Researcher: The target is a hemerythrin-like domain-containing protein from Rhizobiaceae.

Target sequence: METTASSLTASEVRALEDKHRDLLILCLKLEELAADFDTGEIPRGIQKVAKHIEPLVAAAHTLEEQKFYPDLELHAGSCFGSLLLDQVKSEHRVDRRAARELSLTLAAVARKRCRLSLETVAHMVRGFQEAVRRHITAEQMLLQQLLNVEPETQVFPT

Starting minibinder sequence: PSVPEQLVAMAQAAVADYQRRIREVRNSPEGGTEEGKAKVRRYERQVELWKGAALYMRIMFMN

Here is the predicted structure of the unmutated complex.
């Protein structure tokens, strides 16, 4: 199972898939919270969910930036790959800010100090988890295509 | 064009280039050989990768 410097290993693919699964589990918990908020309920356990948002997002982003996109660059060429990685890092910064904002909002709800209505908080929750699911779906699709191509270089045509 | 639009255009250009390479192999004496057929299959996977990349960038960056 020796990995060249130029390709994802089976264990790296598994690690990425595991981080995506953790995020999908988080999304299920977030939807449960949003449903409770729709009924005016503030369930127990909001703090625990809130504490996990930022670390799970950051862990996925780290593997994506350190393993996934650099491997794609080896298949796609450095010009395309570097432009894509820069764009992805920019989007990741926005997503981490949104994760922080949601985490703080949910913590405030748990302490009964939130100035936003529960309706607004439910919309924030659903918007966030829908974006996370969209991100994961798109990346899993691209990962499957990447795994179908040869690990040998196919430089971007001029 | 925006960076996401530029990336989509690059992916679409890669699709077109691999499709051209496939046609060239099929139109050459190599096209009937097992080596030529294997090359076409490799290029076809590249076409699918770059079509997927274009779709990915539209989903991720151009909602």
């Amino acid at each position: 199972m020796e990995t060249t410097a130029s390709s994802l290993t089976a264990s790296e693919v598994r690690a990425l898939e595991d981080k995506h699964r953790d995020l999908l589990i988080l999304c299920l918990k977030l939807e449960e919270l949003a449903a409770d908020f729709d009924t005016g309920e503030i369930p127990r356990g909001i703090q625990k969910v809130a504490k996990h948002i930022e670390p799970l997002v950051a862990a996925a982003h780290t593997l994506e930036e350190q393993k996934f996109y650099p491997d794609l660059e080896l298949h796609a060429g450095s010009c395309f790959g570097s432009l894509l990685l820069d764009q992805v890092k920019s989007e990741h910064r926005v997503d981490r800010r949104a994760a922080r904002e949601l985490s703080l909002t949910l913590a405030a709800v748990a302490r009964k100090r939130c100035r936003l209505s529960l309706e607004t908080v439910a919309h924030m929750v659903r918007g966030f988890q829908e974006a996370v699911r969209r991100h994961i779906t798109a990346e899993q699709m691209l990962l499957q295509q990447l795994l179908n191509v040869e690990p040998e270089t196919q430089v971007f045509p001029t | 064009p925006s960076v996401p639009e530029q990336l989509v255009a690059m992916a679409q250009a890669a699709v077109a280039d691999y499709q051209r390479r496939i046609r060239e192999v099929r139109n050459s004496p190599e096209g009937g050989t097992e080596e030529g057929k294997a090359k076409v299959r490799r290029y076809e996977r590249q076409v699918e990768l770059w079509k997927g990349a274009a779709l990915y960038m539209r989903i991720m960056f151009m909602n």

Modeller: All structures and binding outcomes here are computer predictions, not measurements.

Researcher: The first trial is L7T. In the binder's first helix, L7 rests against the target's F80, L83 and L84.

Modeller: The modelled interface deteriorates sharply, and no reliable pose emerges. Threonine is probably too short and polar for that hydrophobic patch.

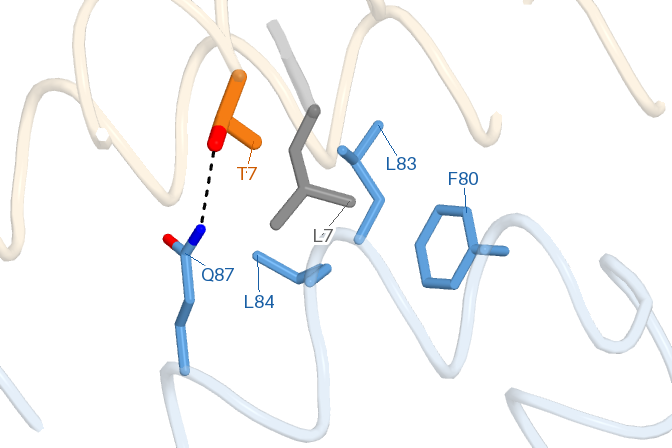
Binder L7T, with the old side chain gray, the new one orange, and target F80, L83, L84 and Q87 blue. These views use one predicted model apiece and draw its polar contacts as dashes; the text counts only contacts that most of the models share.

Researcher: What about I59W, in the second helix? The isoleucine touches target R134 and A138, and its backbone hydrogen-bonds to R134.

Modeller: Computed binding goes down. Tryptophan keeps both neighbours and adds target T137, but the hydrogen bond disappears and binder L55 loses contact with target M141. The bulky ring may shift the helix.

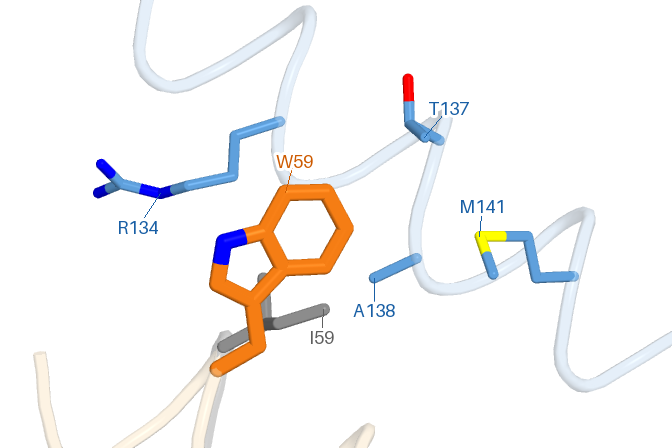
I59W beside target R134, T137, A138 and M141.

Researcher: Next door, M60 lies against target H135 and A138. What does M60K do?

Modeller: It is predicted to be very damaging, leaving no dependable pose. Lysine is flexible like methionine, but its charge is probably costly to bury.

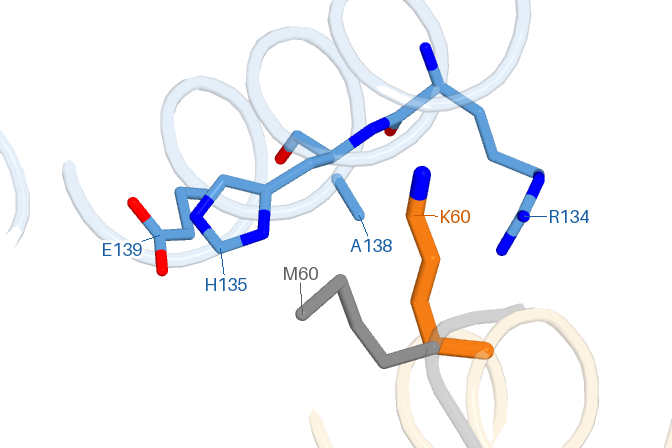
M60K laid onto the earlier design's pose, with target R134, H135, A138 and E139.

Researcher: Back at the isoleucine that meets target R134 and A138, how does I59Y fare?

Modeller: It is predicted to diminish binding. Tyrosine retains the old contacts and adds a hydrogen bond to target R134, yet binder L55 again parts from target M141. Both results suggest that a large ring fits poorly here.

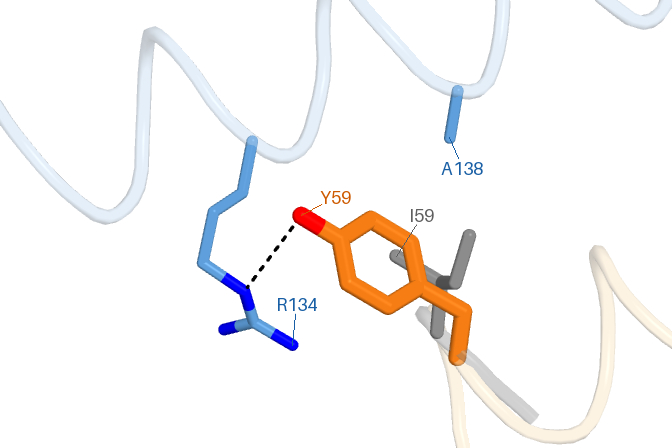
I59Y with target R134 and A138.

Researcher: F61, near the binder's end, sits against target L84, Q87, V88 and E91. What happens with F61D?

Modeller: Computed binding goes down steeply, and the binder cannot be placed with confidence. Aspartate likely gives up the ring's hydrophobic packing while bringing a negative charge toward target E91.

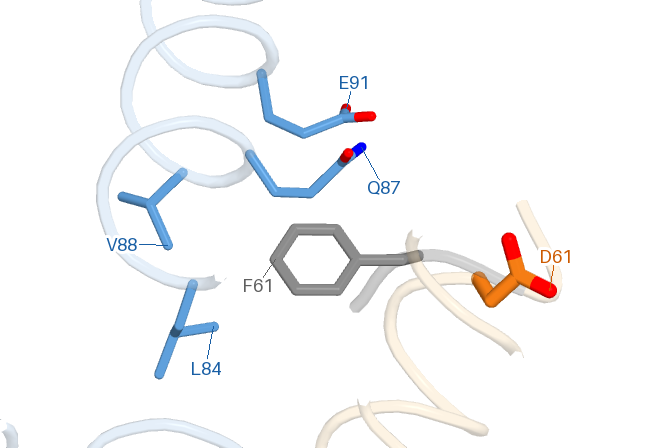
F61D laid onto the earlier design's pose, among target L84, Q87, V88 and E91.

Researcher: And L55R, replacing the second-helix leucine that leans on target M141?

Modeller: That replacement is predicted to be very harmful, with no trustworthy pose. A long, charged side chain may be hard to accommodate beside the methionine.

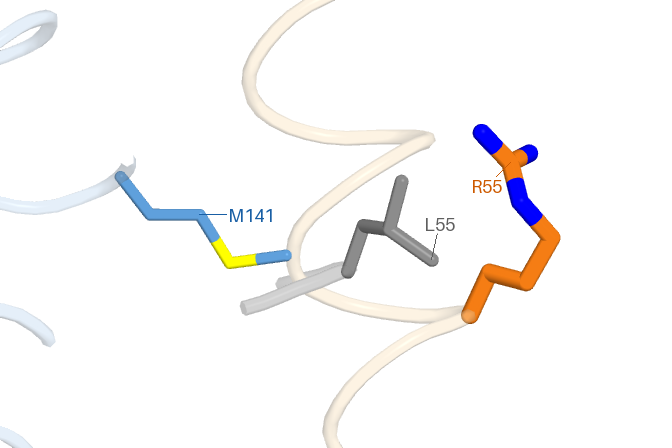
L55R next to target M141.

Researcher: M60F puts a ring where methionine touches target H135 and A138. What follows?

Modeller: The modelled interface deteriorates, though less than with lysine. Phenylalanine keeps target H135 and reaches V88 and E91, but leaves A138. The site seems to prefer a side chain that is both nonpolar and flexible.

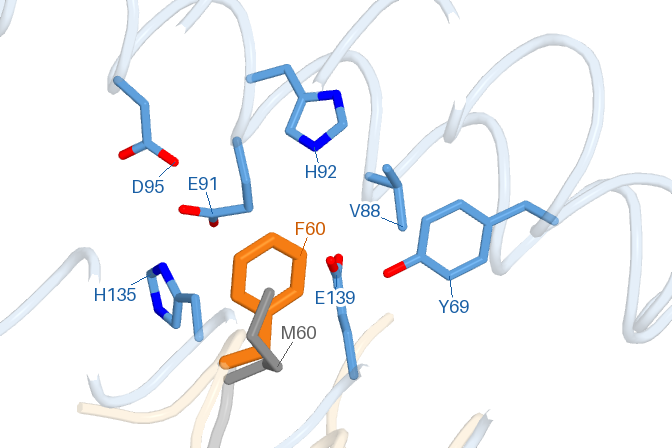
M60F amid target Y69, V88, E91, H92, D95, H135 and E139.

Researcher: W50, in the second helix, covers target A76 and F80. How about W50V?

Modeller: It is predicted to diminish binding greatly, and no convincing pose remains. Valine is hydrophobic too, but presumably too small to span that surface.

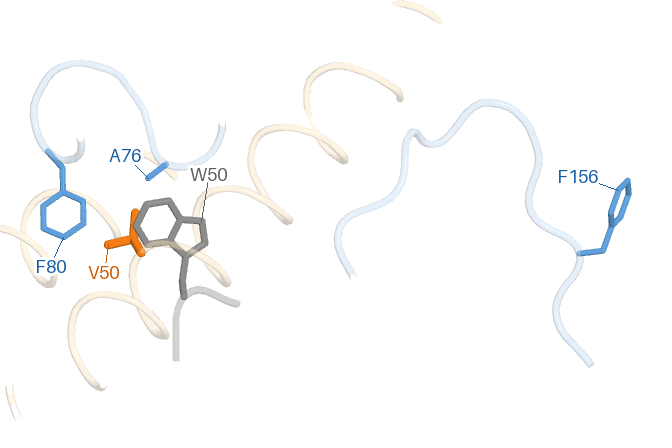
W50V with target A76, F80 and F156.

Researcher: On the same helix, Y56 hydrogen-bonds to target Y69 and nestles against Y69, A138, E139 and L142. What does Y56F do?

Modeller: The modelled interface improves, so this variant succeeds the starting sequence as the working design. Phenylalanine keeps all those packing partners without the hydrogen bond. Perhaps that bond does not repay the cost of taking the hydroxyl out of water.

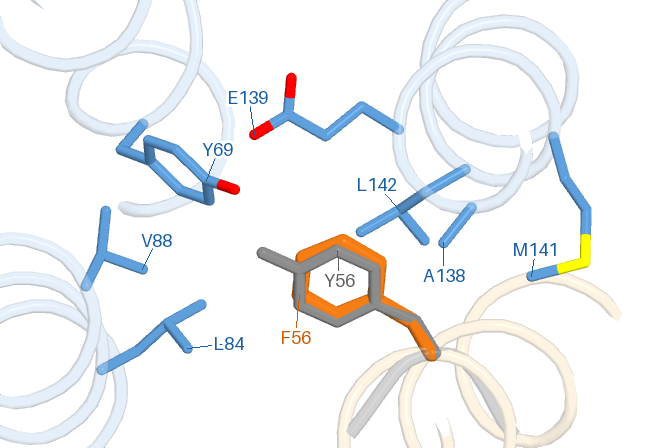
Y56F surrounded by target Y69, L84, V88, A138, E139, M141 and L142.

Researcher: Q46, earlier in that helix, only grazes the target's loop residues V149, E150 and E152. What of Q46E?

Modeller: Computed binding goes up, and the working design takes it on. Glutamate settles against target V149. Binder M10 gains contact with target C79, and binder R42 with target E150, while binder L55 loosens from target M141. The added packing may help, but the new glutamate also lies near the like-charged target E152, so the contacts explain this only partly.

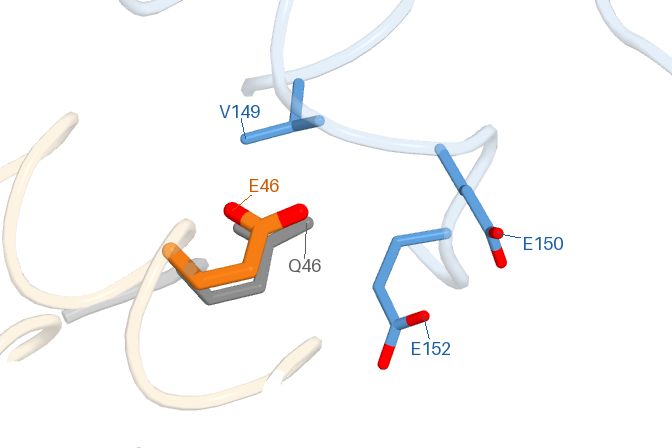
Q46E beside target V149, E150 and E152.

Researcher: Now R42E and L55A come together in the second helix. R42 forms salt bridges with target E150 and E152, while L55 now just brushes target M141.

Modeller: Computed binding is essentially unchanged, and the pair is not kept. Neither new residue holds a steady target contact, and binder M10 and W50 both lose target F156. The salt bridges and the leucine look dispensable, although one replacement could be offsetting the other. The trouble with L55R may therefore lie more in adding arginine than in removing leucine.

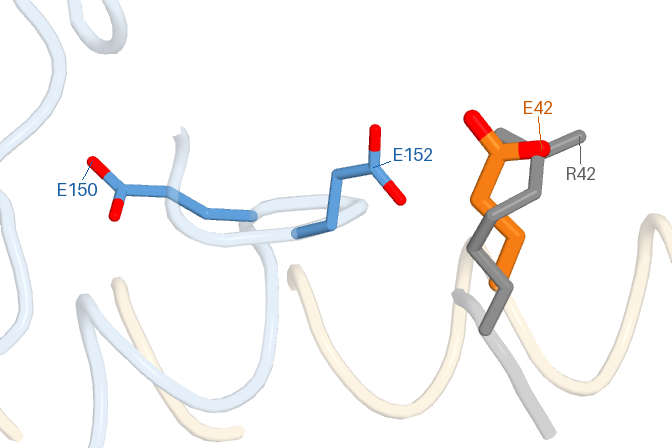
R42E with target E150 and E152.

Researcher: Another trial pairs A11L with R45Y. A11, in the first helix, has no stable target contact. R45, in the second, lies along target N148 and hydrogen-bonds to its backbone.

Modeller: Together they are predicted to be highly damaging, with no reliable pose. Tyrosine may forfeit the hydrogen bond, or leucine may crowd the binder's own fold, but the trial cannot separate them.

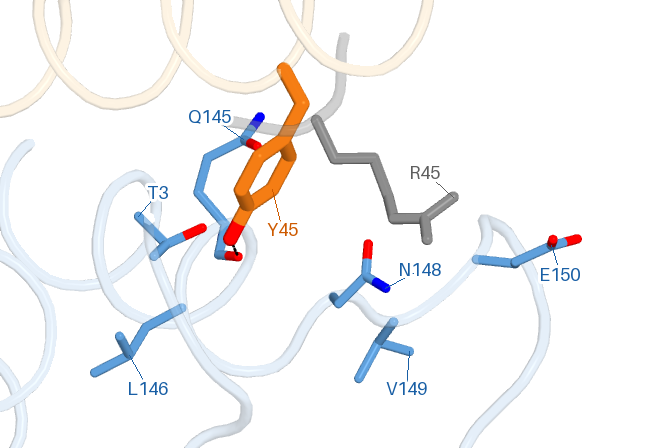
R45Y with target T3, Q145, L146, N148, V149 and E150.

Researcher: Y18, in the first helix, touches target E152 and V155. How does Y18R turn out?

Modeller: It is predicted to be harmful. Arginine finds no lasting partner, despite the nearby glutamate. Binder R42 also loses its salt bridge to target E152, and binder M10 and E46 lose target F156 and V149, respectively. The tyrosine ring may help hold this loop in place.

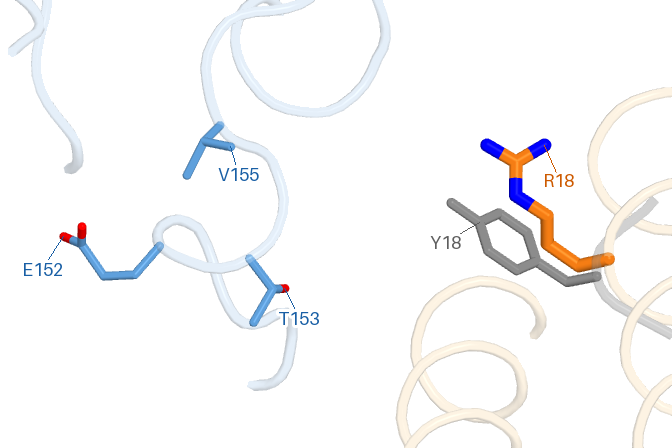
Y18R near target E152, T153 and V155.

Researcher: What about G52A with F56L, both in the second helix? G52 hardly reaches target M141 and L142, while F56 contacts target Y69, A138, E139 and L142.

Modeller: The pair is predicted to boost binding, and both enter the working design. L56 keeps target Y69, A138 and E139, while binder A52, A53 and L49 take over target L142. Binder E48 gains target Q145, though binder M10 loses target C79 and binder I59 loses target A138. A smaller residue at 56 may let the helix settle closer, and alanine generally stabilizes helices better than glycine, but neither replacement can be credited alone.

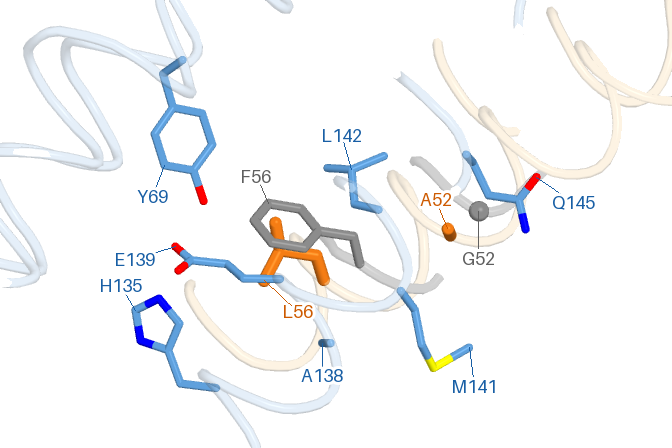
F56L and G52A with target Y69, H135, A138, E139, M141, L142 and Q145.

Researcher: M10, in the first helix, rests on target F80 and F156. What does M10R bring?

Modeller: The modelled interface deteriorates severely, leaving the binder's placement uncertain. Those phenylalanines probably favor a nonpolar partner over a charge that needs water.

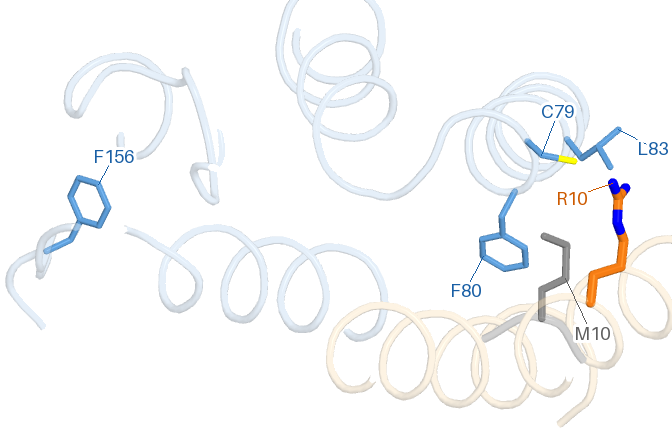
M10R among target C79, F80, L83 and F156.

Researcher: And E46F? The glutamate now hydrogen-bonds to target H75 and touches V149, still close to E152.

Modeller: Computed binding goes down, so glutamate stays. Phenylalanine meets target H75 and V149 without the hydrogen bond. Other contacts shift both ways: binder W50 gains target H75, for instance, while binder M10 and A14 lose target F156. Glutamate's polar interaction may be worth more than relief from charge repulsion.

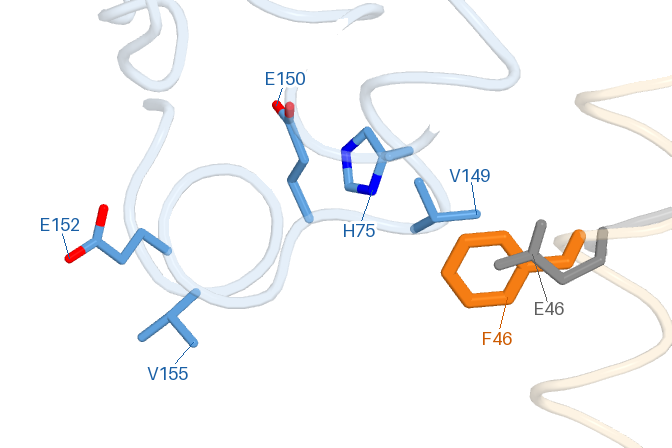
E46F with target H75, V149, E150, E152 and V155.

Researcher: Which design comes out best overall?

Modeller: The one carrying Q46E, G52A and Y56L, whose modelled interface is confidently placed and greatly improved over the start.

Its sequence: PSVPEQLVAMAQAAVADYQRRIREVRNSPEGGTEEGKAKVRRYEREVELWKAAALLMRIMFMN

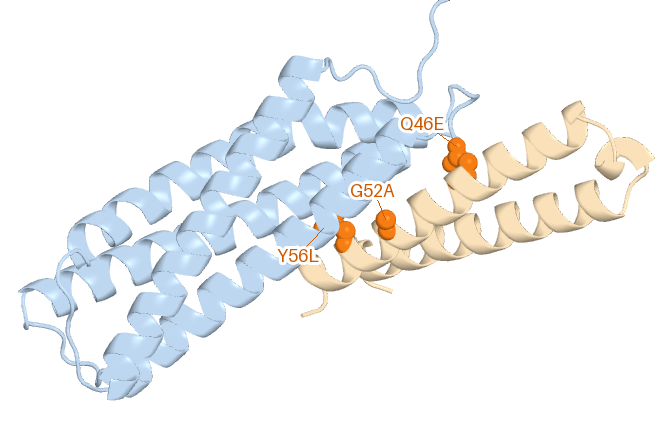
The whole final complex, with the target pale blue, the binder pale orange, and side chains that differ from the start as orange spheres.

Researcher: So what does this target want from a binder?

Modeller: The predictions favor hydrophobic cover for the target surface around F80, L83, L84 and V88, supplied by binder L7, M10, W50 and F61. Along the target helix bearing R134, H135 and L142, they favor moderate nonpolar side chains on the binder: isoleucine at 59, methionine at 60, and leucine at 56 paired with alanine at 52.

Toward the target's loop, they favor binder Y18 and E46, and possibly R45, whose role is not isolated. Binder positions 42 and 55 seem more permissive, though arginine at 55 fares badly.

They argue against charges at binder positions 10, 60 and 61, small replacements at 7 and 50, and aromatic rings at 46, 59 and 60, even when a ring adds contacts.